# Reading a minibinder's interface with Arcobacter phospholipase D

Our starting design is a 64-residue minibinder with four helices, modelled against phospholipase D from Arcobacter, whose sequence here may be a single domain.

Starting binder: DDDDFDDDDFDDPEEMAYAKRLLRRVGPDIFDFLVVRGFTLKEIIAQAEAYLAAADDDDRRRRR

Target: MSKIFLVLFLLFSSSFASSKIYFLPKDAKIASEKIVLLIDNAKSSIDISMYNLSYNKLIDSLKRASKRGVIISLYLDKSKFKKSDKINNLVKNNGIKYKVLEKKNHLKLALFDKSIAVFGSANWTKESFGDNLEIIYMTDEHKDINQINEIFNSLEKNY

Here is the predicted structure of the unmutated complex.
Amino acid sequence: MSKIFLVLFLLFSSSFASSKIYFLPKDAKIASEKIVLLIDNAKSSIDISMYNLSYNKLIDSLKRASKRGVIISLYLDKSKFKKSDKINNLVKNNGIKYKVLEKKNHLKLALFDKSIAVFGSANWTKESFGDNLEIIYMTDEHKDINQINEIFNSLEKNY
Amino acid sequence: DDDDFDDDDFDDPEEMAYAKRLLRRVGPDIFDFLVVRGFTLKEIIAQAEAYLAAADDDDRRRRR
């Protein structure tokens, strides 16, 4: 396909929303790479509700985003926050906004620039990506994004 | 100790760095298209290169 037809195809296709499912551990490499791409290209905001967060490549990308001035808001599980030096170091030493929820927070949900969402069964841990059977869903479908924005509003206001 | 094993997760960290540089240049609509869909990293790179080359070609024509 010529470069001109490829570019025209990309322009037409970019107006349509899409979604993709990743099955772990088979898709662990590309799923983690795409999450790093989403974090490193974020311009304004990253909202994350995460039960367990210890995967260094994802943590390192969040630190980079904060240094760029991206507003990162984490919603954390109380018991994991108490026990995890990694989570505490991340939020206390890197200018990241966080809220420790009173209700058990078992979500694995991220929203990038209010426009692309990633969620599923996988904690952001090396074990969840490499050892467990997990699904990760990635989408920019406006209907889903609207519902996910409302979830984050509720986590902030009601929990 | 938990930092030492991140290199095991990537086949080619230079390829990731290159993809990031390209994706910063394509703008948000092309970024969303390339990343949210089921493209591999190599496919993302190839499509971003083709997009940017076409944009550069247009710039050269306008200078004539």
């Amino acid at each position: 396909m010529s470069k001109i037809f490829l570019v025209l195809f990309l322009l037409f296709s970019s107006s349509f929303a899409s979604s993709k499912i990743y099955f772990l551990p088979k898709d662990a490499k590309i799923a983690s790479e795409k999450i790093v791409l989403l974090i490193d290209n974020a311009k304004s905001s990253i909202d994350i509700s995460m039960y367990n967060l210890s995967y260094n490549k994802l943590i390192d990308s969040l630190k980079r985003a904060s240094k760029r001035g991206v507003i990162i808001s984490l919603y954390l599980d109380k018991s994991k926050f108490k026990k995890s030096d990694k989570i505490n170091n991340l939020v206390k030493n890197n200018g990241i906004k966080y809220k420790v929820l009173e209700k058990k927070n078992h979500l694995k949900l991220a929203l990038f620039d209010k426009s692309i969402a990633v969620f599923g069964s996988a904690n952001w841990t090396k074990e969840s990506f490499g050892d467990n059977l997990e699904i990760i869903y990635m989408t920019d479908e406006h209907k889903d994004i609207n519902q996910i924005n409302e979830i984050f509003n509720s986590l902030e206001k009601n929990y | 100790d938990d930092d030492d094993f991140d290199d095991d997760d990537f086949d080619d960290p230079e390829e990731m760095a290159y993809a990031k540089r390209l994706l910063r240049r394509v703008g948000p609509d092309i970024f969303d298209f390339l990343v949210v869909r089921g493209f591999t990293l190599k496919e993302i790179i190839a499509q971003a290169e083709a997009y940017l080359a076409a944009a550069d070609d247009d710039d050269r024509r306008r200078r004539r």

Binder helix 2 lies along the target helix bearing Glu33, Leu37 and Asp40. Helix 3 sets Phe31 against target Leu38, Asn41 and Ile116, and Phe33 against target Leu10, Ser13 and Ser14. The following loop hydrogen-bonds to target Lys34, and helix 4 meets target Leu6 and Val7.

All structures and binding outcomes here are computational estimates, and none has been measured. Each mutant changes the current lead, meaning the best binder so far.

## p.Asp6Phe and p.Phe31Leu

Q: What do you expect p.Asp6Phe with p.Phe31Leu to do to complex formation?

A: It is predicted to be strongly disfavoured. Binder Asp6 only grazes target Lys126, whereas Phe31 is well engaged, making the lost ring a plausible cause. The mutant cannot be placed reliably, so we cannot inspect its contacts.

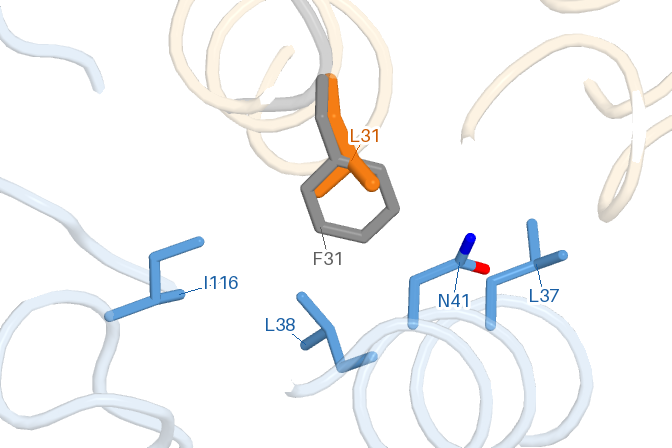
Position 31 in p.Phe31Leu, with the old side chain gray, the new one orange, and target Leu37, Leu38, Asn41 and Ile116 blue. Each close-up shows one of several predicted models, with close polar atoms joined by dashes; only those that persist from model to model count as bonds in the text.

## p.Ala50Glu and p.Ala54Ser

Q: Is p.Ala50Glu with p.Ala54Ser harmful or helpful to the complex?

A: Harmful, by prediction. The alanines rest against target Leu6 and Val7, but neither replacement keeps hold, and binder Ile30 leaves target Leu10. Polar groups probably suit this greasy patch poorly.

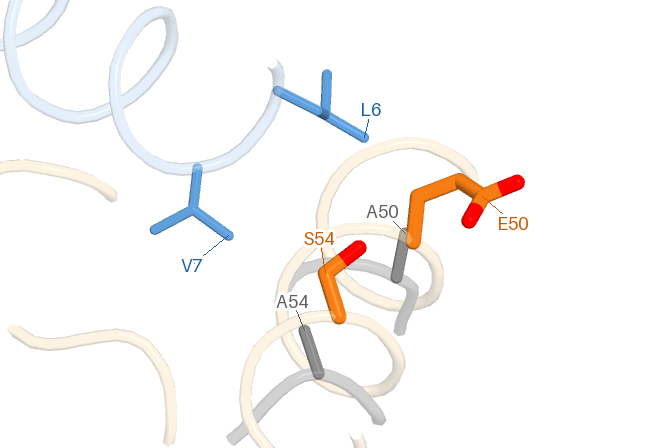
Changes p.Ala50Glu and p.Ala54Ser beside target Leu6 and Val7.

## p.Ala54Val

Q: Does p.Ala54Val impair binding?

A: No, it improves predicted binding. Valine keeps alanine's contact with target Val7 and also reaches Lys3, so its extra methyl groups likely bury more nonpolar surface. This mutant becomes the current lead.

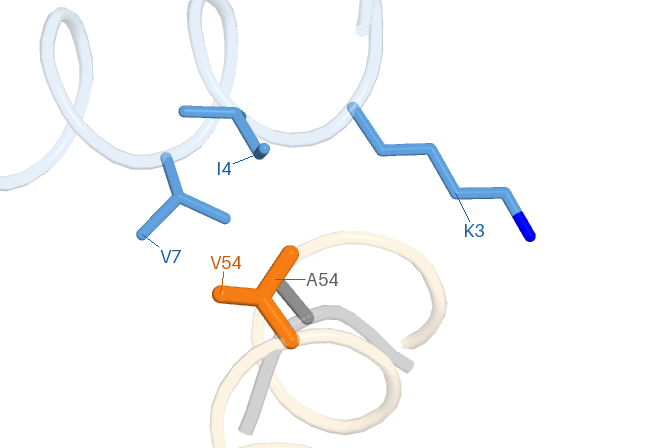
Change p.Ala54Val with target Lys3, Ile4 and Val7.

## p.Thr40Met and p.Leu41Tyr

Q: What's the binding outcome of p.Thr40Met with p.Leu41Tyr?

A: A large predicted reduction. Both original residues skim target Ile30, and the leucine also brushes target Glu33 and Leu37. Larger side chains might crowd that helix, but no dependable model of the complex emerges to show it.

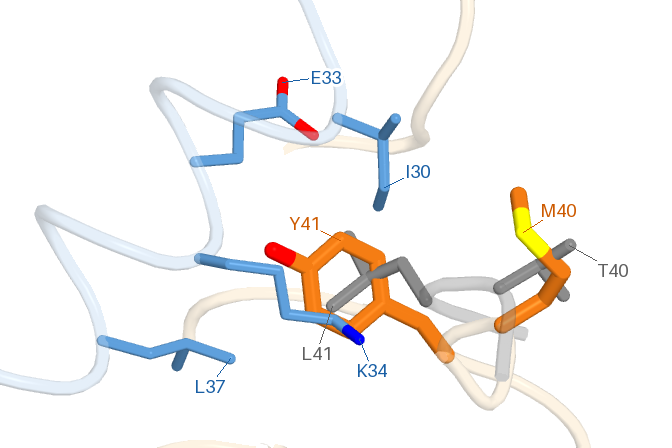
Changes p.Thr40Met and p.Leu41Tyr near target Ile30, Glu33, Lys34 and Leu37.

## p.Gly38Phe

Q: With p.Gly38Phe, is binding increased, decreased or unchanged?

A: Decreased, as computed. The glycine lies lightly against target Lys20 and Lys34, and phenylalanine makes a backbone hydrogen bond to the latter. Neighbours gain contacts, but binder Ile30 loses target Leu10 and binder Phe31 loses target Ile116. Perhaps the loop needs glycine's flexibility to seat helix 3.

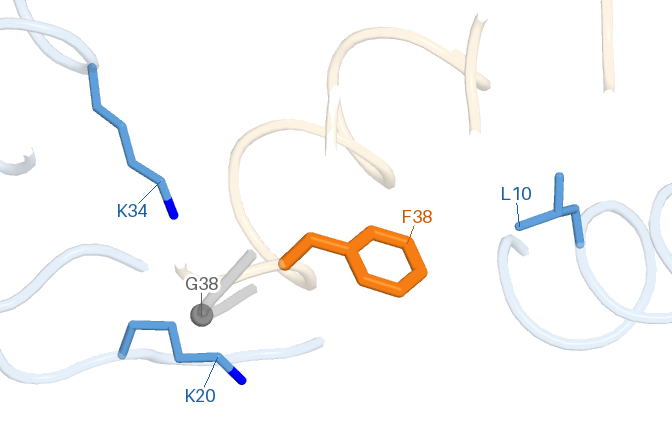
Change p.Gly38Phe with target Leu10, Lys20 and Lys34.

## p.Asp12Arg and p.Asp32Ser

Q: How should p.Asp12Arg with p.Asp32Ser affect complex formation?

A: It is predicted to be strongly favoured. Binder Asp32 sits near target Asp140, acid facing acid. Serine replaces that likely repulsion with a hydrogen bond and stays against target Ile116. Binder position 12 has no lasting partner before or after, so serine offers the clearer explanation, though neither change is tested alone. Both enter the current lead.

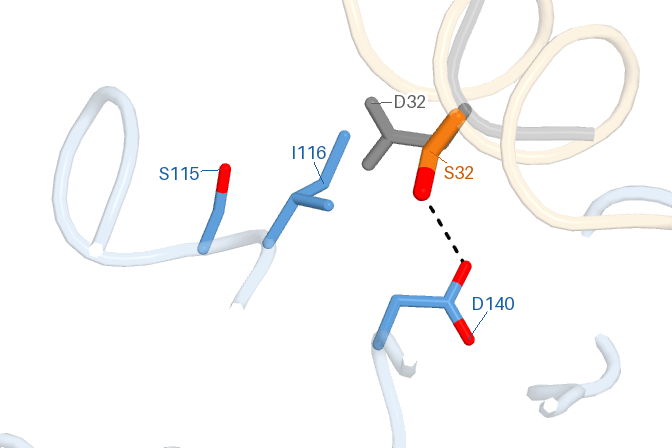
Change p.Asp32Ser beside target Ser115, Ile116 and Asp140.

## p.Met16Leu, p.Lys20Thr and p.Val35Met

Q: Do p.Met16Leu, p.Lys20Thr and p.Val35Met together harm or help the complex?

A: They are predicted to help. Binder Leu16 keeps methionine's contacts with target Glu33, Val36 and Leu37. Binder Thr20 gives up a salt bridge to target Asp40 but removes a positive charge near target Arg64; binder Arg12 now makes that bridge, itself near Arg64. Binder Met35 covers target Leu37 and Leu38, where valine covers Lys34 and Leu38. We cannot apportion the credit, and all three changes join the current lead.

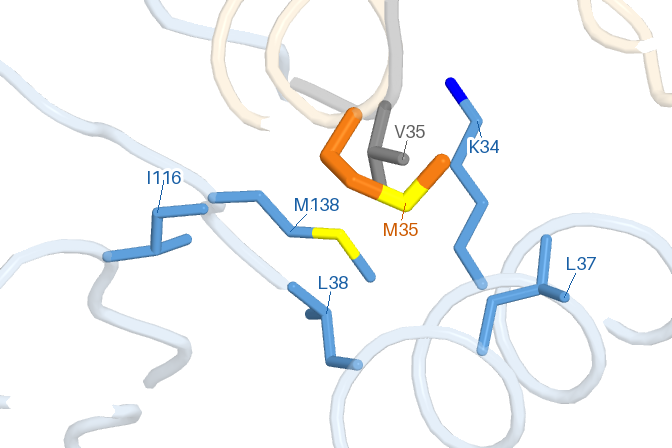
Change p.Val35Met among target Lys34, Leu37, Leu38, Ile116 and Met138.

## p.Asp9Gly, p.Phe33Leu and p.Ala50Lys

Q: Do p.Asp9Gly, p.Phe33Leu and p.Ala50Lys impair binding?

A: Yes, modelled binding is impaired. All three positions disengage: 9 from target Asp60, 33 from target Leu10, Ser13 and Ser14, and 50 from target Leu6. Any of these losses could contribute.

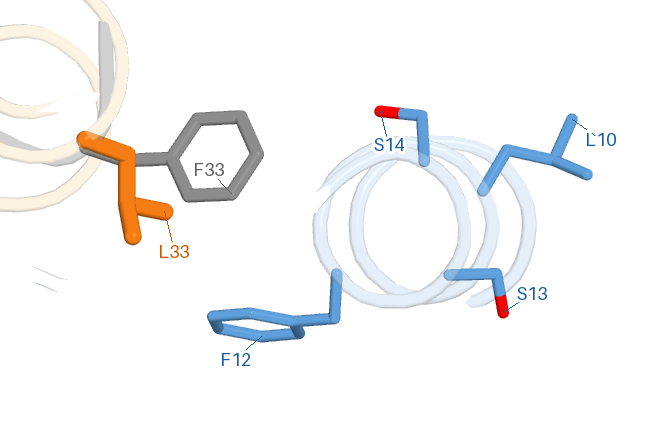
Change p.Phe33Leu with target Leu10, Phe12, Ser13 and Ser14.

## p.Phe33Ala, p.Met35Phe and p.Arg37Asn

Q: What happens to binding with p.Phe33Ala, p.Met35Phe and p.Arg37Asn?

A: A steep predicted drop. Binder Ala33 retains only target Ser14, and Asn37 loses arginine's hydrogen bonds to target Phe16, Tyr22 and Lys34. Binder Phe35 preserves methionine's contacts, so suspicion falls on the shortened side chains.

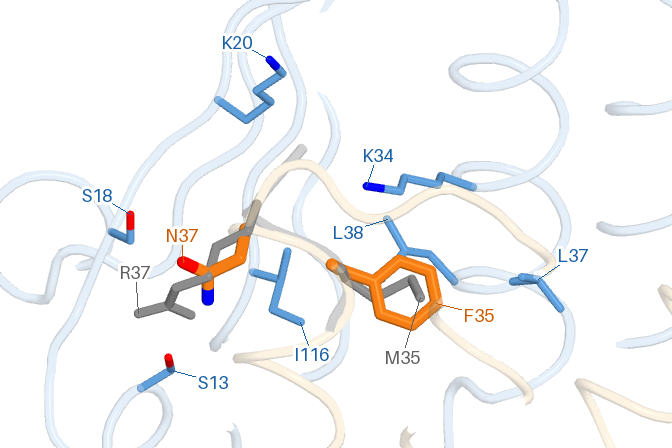
Changes p.Met35Phe and p.Arg37Asn with target Ser13, Ser18, Lys34, Leu37 and Leu38.

## p.Phe31Val

Q: Would you class binding after p.Phe31Val as increased, decreased or unchanged?

A: Decreased, in the prediction. Valine fails to hold target Leu38, Asn41 and Ile116, and binder Ile30 slips off target Leu11. Here the change stands alone, suggesting that this site needs the ring's reach as well as its hydrophobicity.

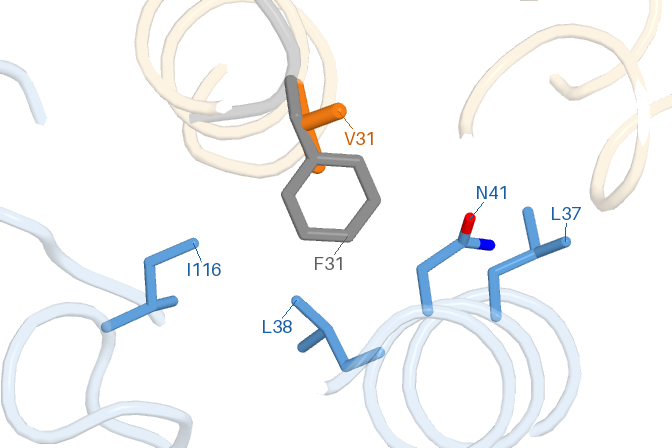
Change p.Phe31Val facing target Leu37, Leu38, Asn41 and Ile116.

## p.Phe31Tyr and p.Ala50Glu

Q: What do you predict for complex formation with p.Phe31Tyr and p.Ala50Glu?

A: It is expected to be disfavoured. Tyrosine keeps target Asn41 and Ile116 but loses Leu38, perhaps shifting to accommodate its hydroxyl. Binder Glu50 this time retains target Leu6 and adds Lys3, though a charge beside leucine may carry its own cost.

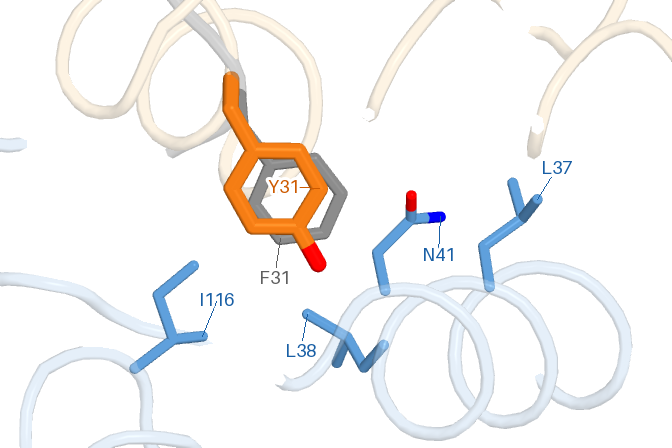
Change p.Phe31Tyr facing target Leu37, Leu38, Asn41 and Ile116.

## p.Arg24Tyr and p.Leu41Tyr

Q: Is p.Arg24Tyr with p.Leu41Tyr helpful or harmful?

A: Harmful, as modelled. Binder Tyr24 settles against target Asn41 and Lys43, and Tyr41 meets target Glu33 and Leu37 more fully than leucine does. However, target Asp40 loses both its backbone hydrogen bond from binder Arg24 and its salt bridge with binder Arg12. The added packing apparently fails to compensate.

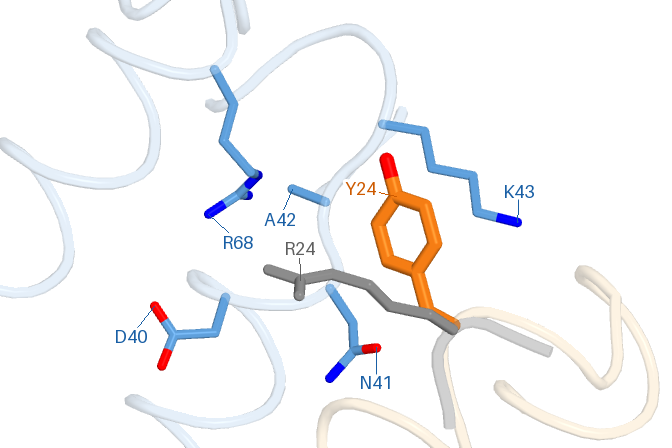
Change p.Arg24Tyr near target Asp40, Asn41, Lys43 and Arg68.

## p.Asp8Trp, p.Arg12Tyr and p.Val36Tyr

Q: Do p.Asp8Trp, p.Arg12Tyr and p.Val36Tyr weaken binding?

A: Yes, predicted binding suffers greatly. The salt bridges from binder Asp8 to target Lys126 and from binder Arg12 to target Asp40 disappear. Tryptophan finds target Ala28, Tyr55 and Phe129, while binder Tyr12 finds no stable partner. Binder Tyr36 extends valine's footprint to target Ala17, Ser19 and Met138, but neighbouring binder Arg37 loses target Phe16 and Ser18, possibly through crowding.

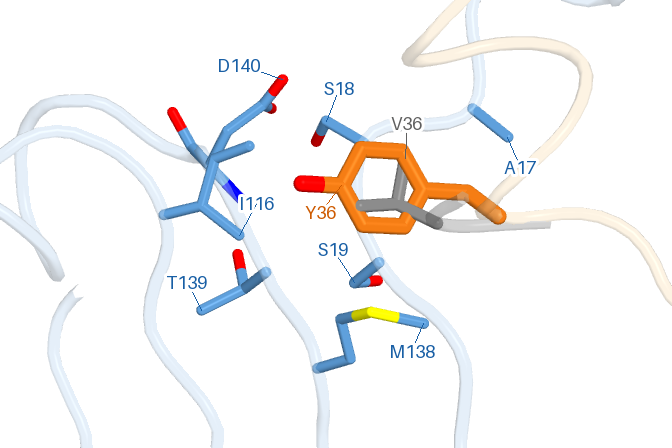
Change p.Val36Tyr with target Ala17, Ser18, Ser19, Met138, Thr139 and Asp140.

## p.Asp3Gly, p.Leu34Gln and p.Met35Val

Q: What's the outcome for binding of p.Asp3Gly, p.Leu34Gln and p.Met35Val?

A: A large computed reduction. Binder position 3 stays disengaged, position 34 still only brushes target Lys34, and Val35 trades target Leu37 for Lys34. Binder Arg12 and Arg24 lose bonds to target Asp40 and Asn41, respectively. These shifts do not readily explain so large a fall.

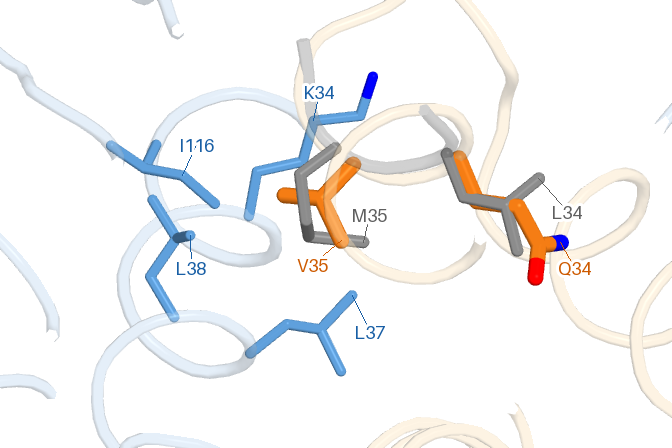
Changes p.Leu34Gln and p.Met35Val beside target Lys34, Leu37, Leu38 and Ile116.

## p.Arg24Phe, p.Ile30Asp and p.Ala50Gly

Q: Do p.Arg24Phe, p.Ile30Asp and p.Ala50Gly leave binding increased, decreased or unchanged?

A: Greatly decreased, by prediction, and the binder sits differently. Position 24 moves from target Asp40 and Asn41 to Phe9, position 30 leaves target Leu10 and Leu11 for a salt bridge with Lys34, and position 50 leaves target Leu6. Putting a charge into a hydrophobic contact plausibly helps upset the original arrangement.

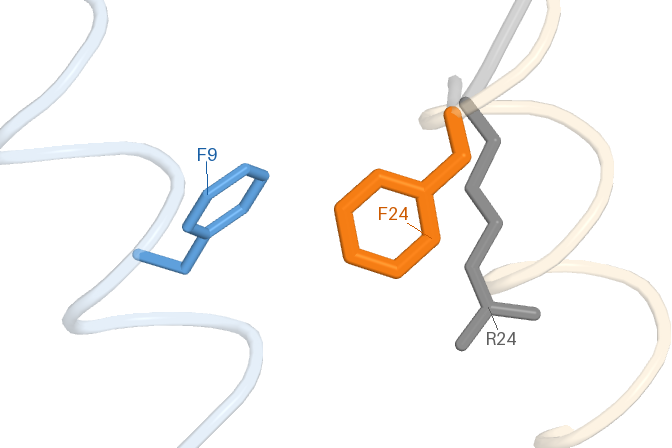
Change p.Arg24Phe near target Phe9, with the old binder laid onto the new pose.

## p.Arg24Val, p.Asp29Glu and p.Phe31Gln

Q: How will complex formation respond to p.Arg24Val, p.Asp29Glu and p.Phe31Gln?

A: It is predicted to be heavily disfavoured. Valine keeps the backbone bond to target Asn41 but loses arginine's bond to Asp40. Either acid at binder position 29 merely skims target Ser14. Glutamine abandons target Leu38 and Ile116, consistent with that site preferring a large nonpolar ring.

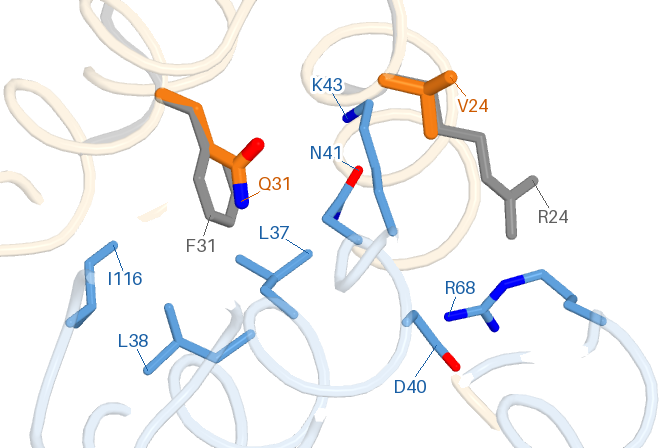
Changes p.Arg24Val and p.Phe31Gln with target Leu38, Asp40, Asn41, Lys43 and Ile116.

## p.Ala19Ile and p.Phe33Asn

Q: Does p.Ala19Ile with p.Phe33Asn impair binding?

A: Yes, binding is predicted to weaken. Isoleucine firms up alanine's faint contact with target Leu37. Asparagine hydrogen-bonds to target Ser13 and keeps Ser14 but loses Leu10, and the new bond probably cannot repay the lost hydrophobic burial.

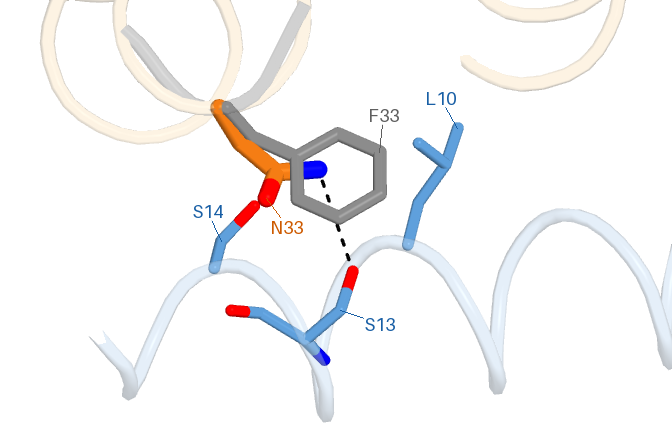
Change p.Phe33Asn beside target Leu10, Ser13 and Ser14.

## p.Asp4Ser, p.Leu34Phe and p.Gln47Met

Q: What's the binding outcome of p.Asp4Ser, p.Leu34Phe and p.Gln47Met?

A: No meaningful predicted shift, so the current lead stays. Binder position 4 remains free of the target. Binder Phe34 gains target Leu10 as binder Ile30 loses it, and position 47 moves from target Leu10 to Leu6, so gains and losses may cancel. Binder Arg12 also loses its bridge to target Asp40, which cautions us against blaming that loss alone elsewhere.

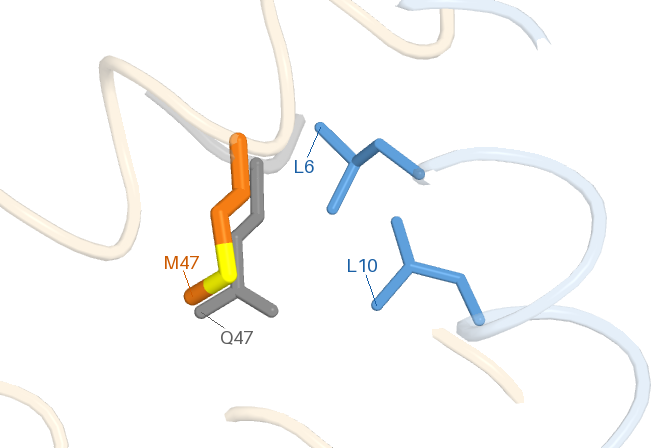
Change p.Gln47Met with target Leu6 and Leu10.

## The resulting design and what the target wants

The best design is the mutant that adds p.Met16Leu, p.Lys20Thr and p.Val35Met to the earlier p.Ala54Val, p.Asp12Arg and p.Asp32Ser. Its predicted binding is far better than the starting design's, and its interface is modelled with confidence.

Final binder: DDDDFDDDDFDRPEELAYATRLLRRVGPDIFSFLMVRGFTLKEIIAQAEAYLAVADDDDRRRRR

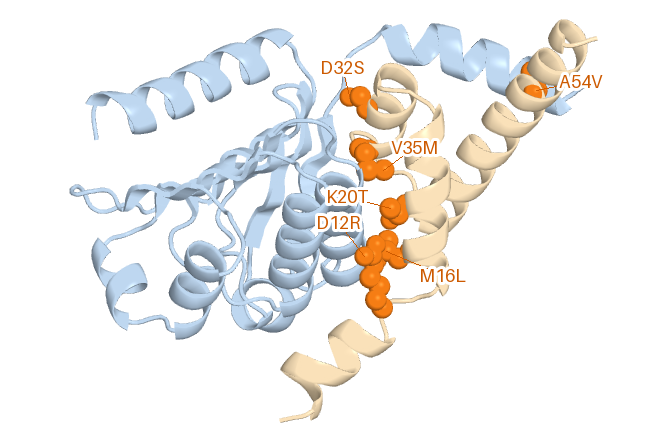
The whole final complex, with the target pale blue, the binder pale orange and side chains that differ from the start as orange spheres.

The predictions favour a hydrophobic centre on binder helix 3. Phe31, against target Leu38, Asn41 and Ile116, has the firmest support. Evidence from combined changes also favours binder Phe33 and Ile30 around target Leu10, and binder Met35 over target Leu37 and Leu38. On helix 4, they favour compact nonpolar residues: Ala50 against target Leu6 and, supported by a lone change, Val54 against target Lys3, Ile4 and Val7.

Around that centre, they favour a small, neutral hydrogen-bonding residue at binder position 32, opposite target Asp140, and arginines at 24 and 37 that reach the target backbone at Asp40 and Phe16. The binder loop fares best with Val36 and Gly38 retained.

The predictions argue against an acid facing target Asp140, polar replacements along the target's hydrophobic first helix, smaller residues at binder positions 31 and 33, and bulky rings at 36, 38 or 41. Such rings can make new contacts while the modelled complex as a whole gets worse.